# Nanobody design against acyl carrier protein from Oceanospirillales

Target sequence: MINNEKLIDILVKSGVDVEKENIHAEQSFEDMGLDSLDMFNFFTEIDEQLGVEIPDDDFEGMNNLDEVRLYLVSKLDG

Starting nanobody, numbered sequentially along the chain: QVQLQESGGGSVQAGGSLRLSCVASGSTLTPIATDWYRQAPGKQRELVAGIWSSGGTRYGDFVKGRFTISRDNAKNTVYLQMDSLKPEDTAVYYCAALYRIGPHTPVQYWGHGTQVTVSS

All structures and outcomes here are model predictions, not experimental results.

## Trial 1

Q: The starting design is the first reference, the best design so far against which a trial is compared. Its T105, in CDR3, only grazes target F40. What does T105S do?

A: The modelled interface deteriorates sharply, and the reference stays. Serine lacks threonine's methyl group but grazes F40 just the same, so the contacts do not explain the drop.

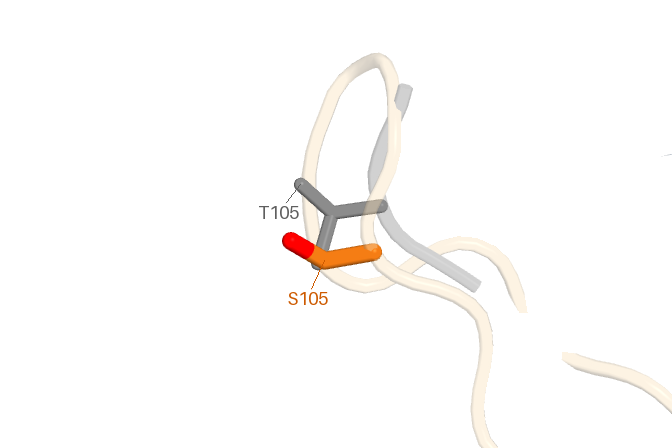
T105S, with no target residue near enough to draw; close-ups show the old side chain in gray, the new in orange and target residues in blue. Only one of the repeated predictions is pictured each time, with dashes for its possible hydrogen bonds; the text follows the consensus of the predictions, so the two can differ.

## Trial 2

Q: In the binder's CDR2, S54 hydrogen-bonds to target E60, and R58 brushes target E30, L34, D35 and S36. In CDR3, R100 lies against target F40 and forms a salt bridge with target D56, while T105 grazes F40. How does S54V/R58H/R100F/T105L fare?

A: It is far inferior by the score and is discarded. The model cannot place this binder with confidence. Losing a hydroxyl and two arginines near acidic residues may be costly, but no single swap can be blamed.

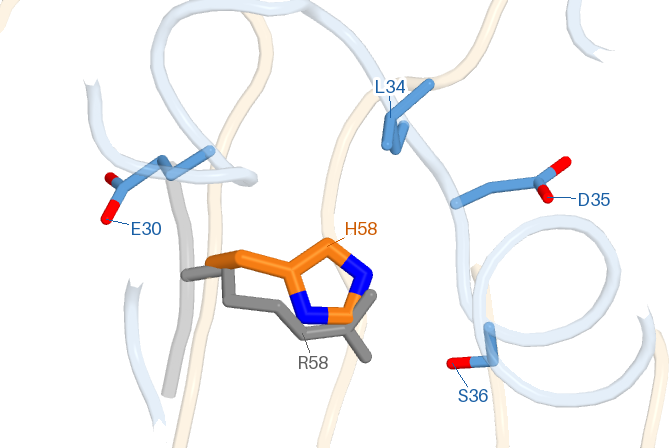
R58H with target E30, L34, D35 and S36.

## Trial 3

Q: Binder P106, in CDR3, rests against target L37 and F40. What follows from P106A?

A: Predicted affinity increases, and this becomes the reference. Alanine keeps only the F40 contact, while binder H104 gains a hydrogen bond to target E48. In CDR2, the G56 backbone bonds to target E60 as S53 and the S54 backbone let go, and the Y59 backbone releases target E30. Removing the rigid proline ring may let the binder settle differently.

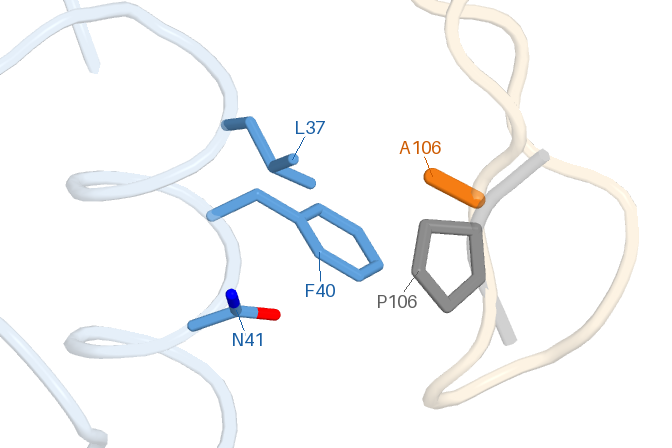
P106A with target L37, F40 and N41.

## Trial 4

Q: Binder T105 still grazes target F40, now with alanine as its neighbor. What does T105S do in this setting?

A: It is predicted to be tolerated, with no gain, so the reference holds. Serine again barely reaches F40. The contrast with trial 1 suggests that a swap's effect can depend on the surrounding loop.

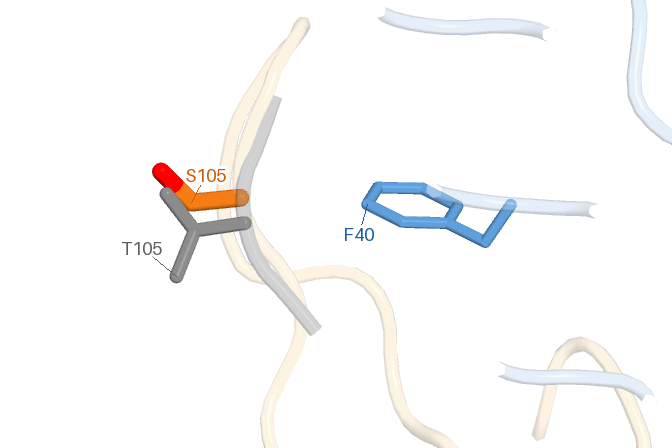
T105S with target F40.

## Trial 5

Q: Binder R58 now lies against target E30 and forms a salt bridge with it. What happens with R58Y?

A: The two designs are about level by the score, and R58 stays. Tyrosine keeps the packing without the salt bridge, and the hydrogen bonds revert toward the starting pattern, including the one from the binder's Y59 backbone to E30. A positive charge seems dispensable here.

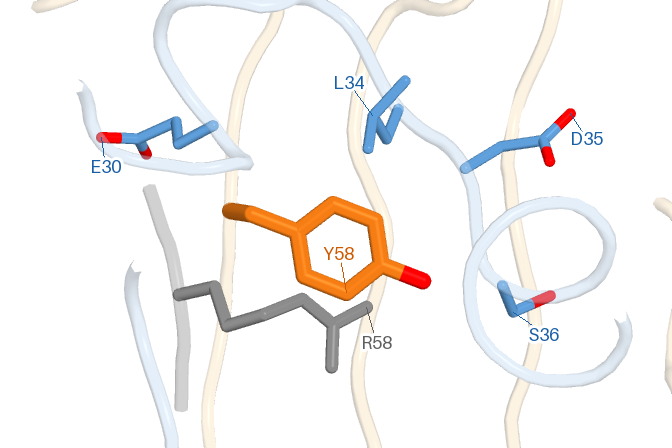
R58Y with target E30, L34, D35 and S36.

## Trial 6

Q: Binder A106 sits against target F40. How does the larger side chain of A106L fare?

A: The swap is predicted to be severely damaging and is dropped. Leucine still meets F40, but binder H104 loses its hydrogen bonds to target D47 and E48, along with its packing against E48. The extra bulk probably nudges CDR3 away from those acidic residues.

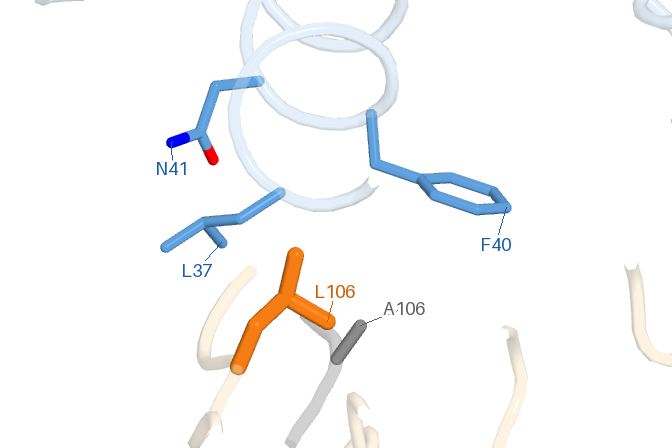
A106L with target L37, F40 and N41.

## Trial 7

Q: Binder S54 touches target D57 and hydrogen-bonds to E60, and binder Y59 skims target E30. In CDR3, L98 nestles against target S36, L37 and F40, while R100 meets F40 and pairs with target D56. What comes of S54K/Y59F/L98F/R100I?

A: The variant is far inferior by the score, leaving the reference in place. No reliable binding pose emerges. Crowding at position 98 or loss of the R100 salt bridge could contribute, but the swaps cannot be separated.

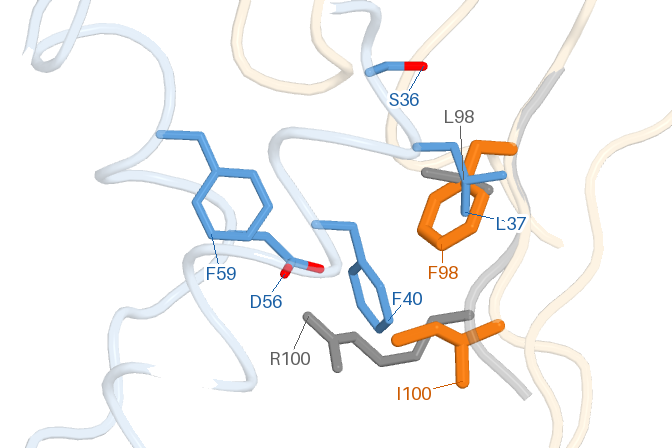
R100I and L98F, laid onto the earlier design's pose, with target S36, L37, F40, D56 and F59.

## Trial 8

Q: Binder P103, in CDR3, has only a faint contact with target F40. What does P103R bring?

A: The modelled interface improves, making this the new reference. Arginine forms salt bridges with target D47 and E53 and lies along E53. Elsewhere, the binder's Y59 backbone regains target E30, and binder L98 leaves target S36. The long, positive side chain probably helps by reaching carboxylates that proline could not engage.

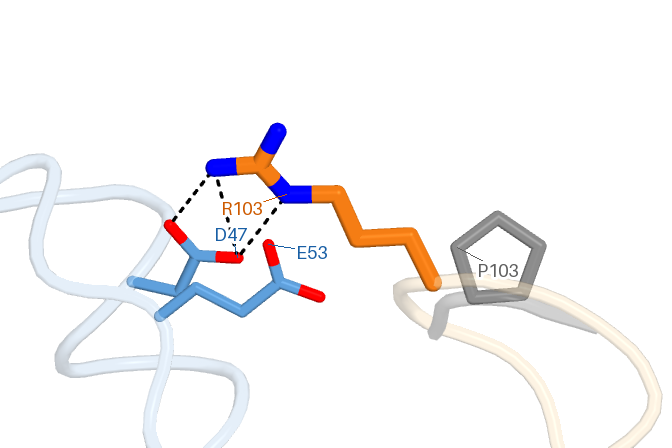
P103R with target D47 and E53.

## Trial 9

Q: Binder Y59 hydrogen-bonds to target E30 through its backbone. What is the effect of Y59H?

A: Predicted affinity is essentially unchanged, so tyrosine is kept. Histidine only brushes E30, while binder L98 returns to target S36. The backbone bond has come and gone across trials and seems to be a minor contributor.

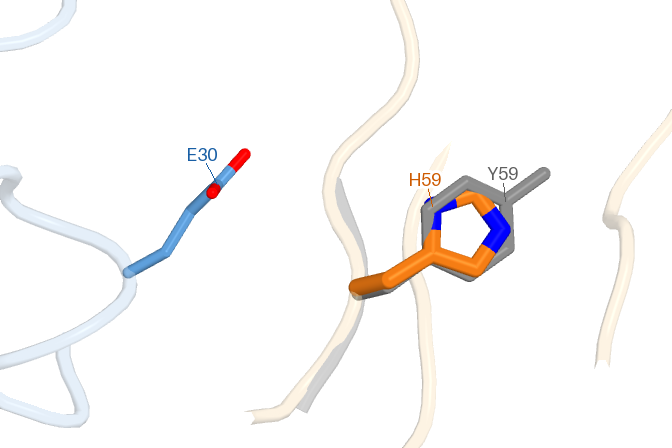
Y59H with target E30.

## Trial 10

Q: In the current reference, binder R58 rests against target E30. What happens when R58D reverses its charge?

A: Predicted affinity decreases, and the swap is set aside. Aspartate still touches E30, putting two negative charges together, and binder D35 loses its hydrogen bond to the backbone of target S36. Since neutral tyrosine was tolerated, repulsion is a likelier cause than the missing positive charge.

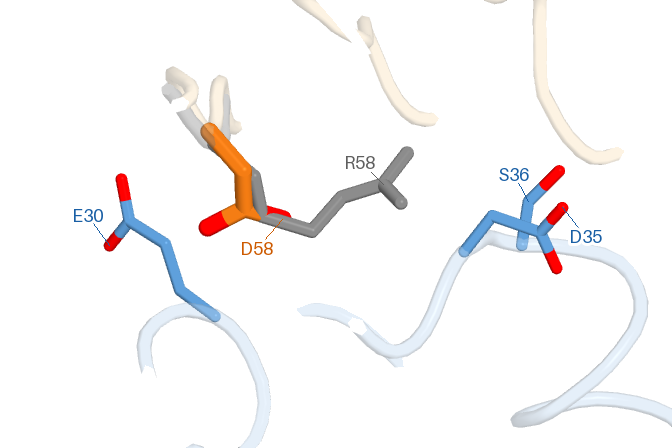
R58D with target E30, D35 and S36.

## Trial 11

Q: Binder T105 remains at the fringe of target F40. How does an aromatic ring fare there, in T105Y?

A: The result is inferior by the score, and threonine stays. Tyrosine gets no closer hold on F40. Binder L98 and R100 gain some packing, but binder I32, in CDR1, loses target D56 and F59. The ring may shift nearby loops without adding a useful contact of its own.

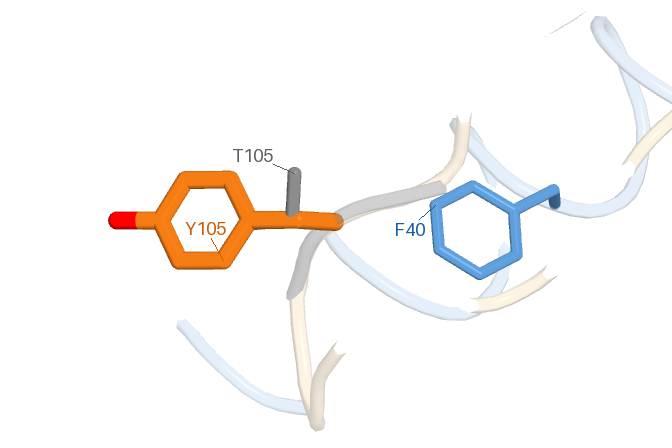
T105Y with target F40.

## Trial 12

Q: Binder R100 forms a salt bridge with target D56. What does R100Y do?

A: The modelled interface deteriorates badly, so the reference is retained. Tyrosine lies against target F40 and D56 and hydrogen-bonds to D56, but the charge pair is gone. Binder R103 also loses its salt bridge to target D47, and binder I32 leaves D56. A neutral hydrogen bond appears to be a poor substitute for arginine's charge, consistent with trials 2 and 7, which also removed it.

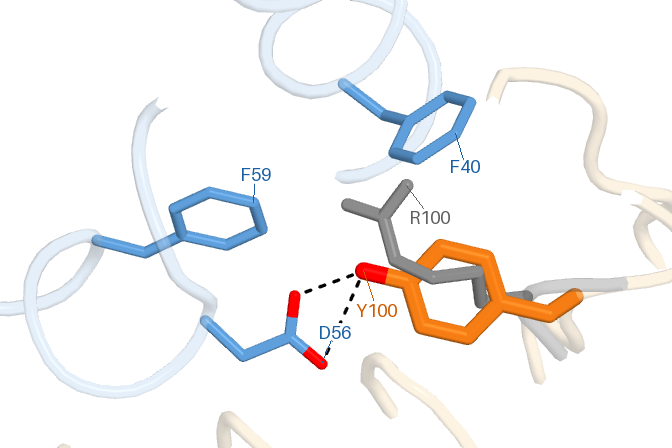
R100Y with target F40, D56 and F59.

## Trial 13

Q: Binder P31, in CDR1, has no steady target contact. Binder S54 touches target D57 and E60, hydrogen-bonding to E60, and binder R58 rests on target E30. Binder H104 lies along target T44, D47 and E48, hydrogen-bonding to D47. How does P31Y/S54G/R58F/H104R fare?

A: The combination is predicted to be advantageous, and all four swaps enter the reference. Binder R104 keeps histidine's packing, forms salt bridges with D47 and E48, and bonds to the D47 backbone. Binder F58 spreads across target E30, D35 and S36, while G54 only grazes E60 and Y31 makes no steady contact. Added charge pairing and broader packing are plausible reasons, though no swap is tested alone.

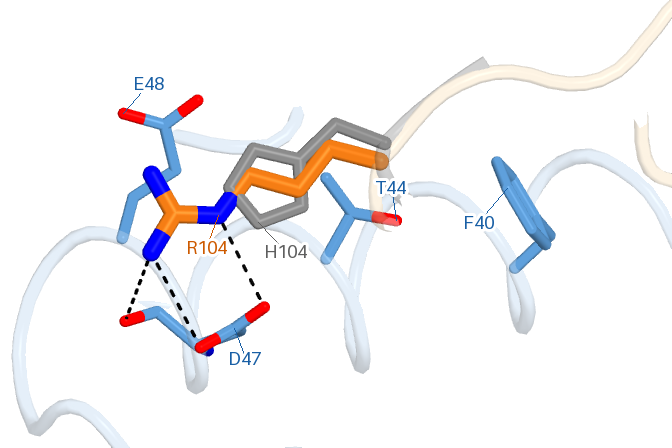
H104R with target F40, T44, D47 and E48.

## Trial 14

Q: Binder W52, in CDR2, covers target S36, M39, F59 and E60. What does W52Y change?

A: The swap is predicted to be tolerated but brings no advantage, so tryptophan remains. Tyrosine keeps all these contacts except M39, and the binder's G54 backbone gains a hydrogen bond to E60. The smaller ring apparently covers enough of this patch.

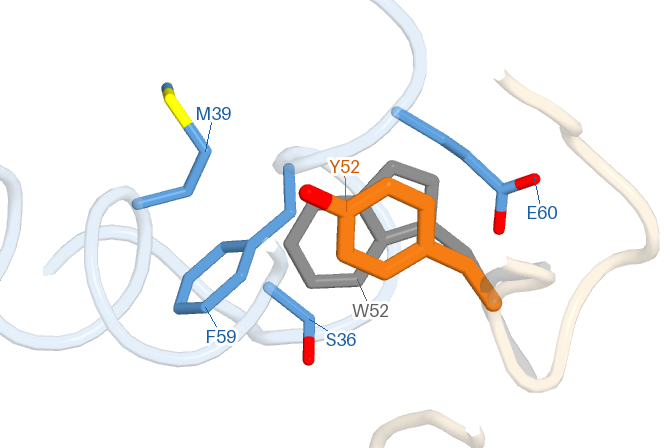
W52Y with target S36, M39, F59 and E60.

## Trial 15

Q: Binder T105 continues to skim target F40. What comes of T105N?

A: Predicted affinity holds about steady, and the reference is unchanged. Asparagine also just skims F40, and elsewhere binder K64 gains a salt bridge with target E30. With alanine at 106, this position seems to accept several small polar side chains.

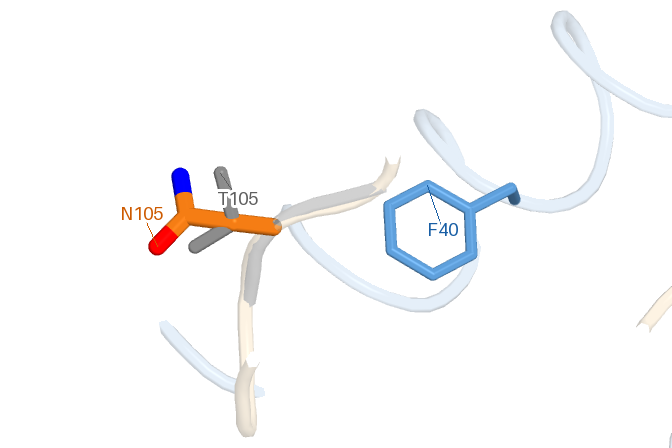
T105N with target F40.

## Trial 16

Q: Binder F58 covers target E30, D35 and S36, and binder G102 has no steady contact. Binder R103 pairs with target D47 and E53, and binder A106 touches target F40. What is the effect of F58R/G102S/R103P/A106P?

A: Predicted affinity decreases steeply, and the reference stands. Binder R58 touches only E30, S102 has no steady contact, and P103 forms no salt bridges. P106 regains target L37, but binder R104 loses its packing and backbone bond with D47. Undoing the gains of trials 3 and 8 probably contributes, though the individual shares are unknown.

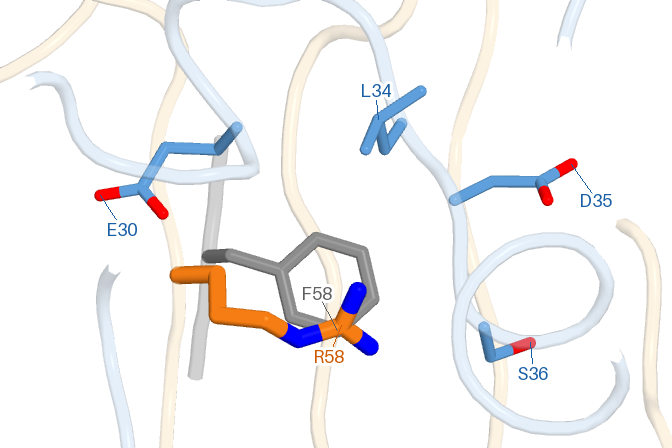
F58R with target E30, L34, D35 and S36.

## The best design

The best design comes from trial 13 and carries P31Y/S54G/R58F/P103R/H104R/P106A. It is far superior to the start by the score, and its interface is predicted with confidence.

Final sequence: QVQLQESGGGSVQAGGSLRLSCVASGSTLTYIATDWYRQAPGKQRELVAGIWSGGGTFYGDFVKGRFTISRDNAKNTVYLQMDSLKPEDTAVYYCAALYRIGRRTAVQYWGHGTQVTVSS

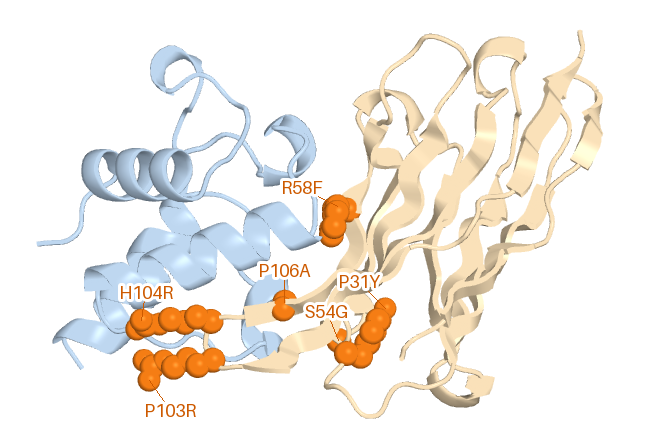
The final complex, with the target in pale blue, the binder in pale orange and side chains that differ from the start as orange spheres.

## What this target wants from a binder

The predictions favor positive charges in CDR3 facing the target's acidic residues. Binder R100 pairs with target D56, R103 with D47 and E53, and R104 with D47 and E48. Single swaps support the arginines at 100 and 103, whereas R104 arrived in a group.

Nonpolar side chains cover the target's hydrophobic patch. Binder I32 meets target F40 and F59, L98 meets L37 and F40, and A106 offers F40 a small side chain. An aromatic residue at binder position 52, tryptophan or tyrosine, covers target F59 and its surroundings.

At binder position 58, phenylalanine spans target E30, D35 and S36, and tyrosine or arginine also serves in earlier designs. The binder's G55 and G56 backbones hydrogen-bond to target E60. In the framework, binder Y37 and L47 contact target D35, and binder D35 bonds to target S36, though no trial varies these three.

The predictions argue against removing the arginine at binder position 100, placing an acidic residue at 58, or putting leucine or proline at 106. Position 105 does best with a small polar side chain rather than a bulky ring, and even there the result can depend on the surrounding loop.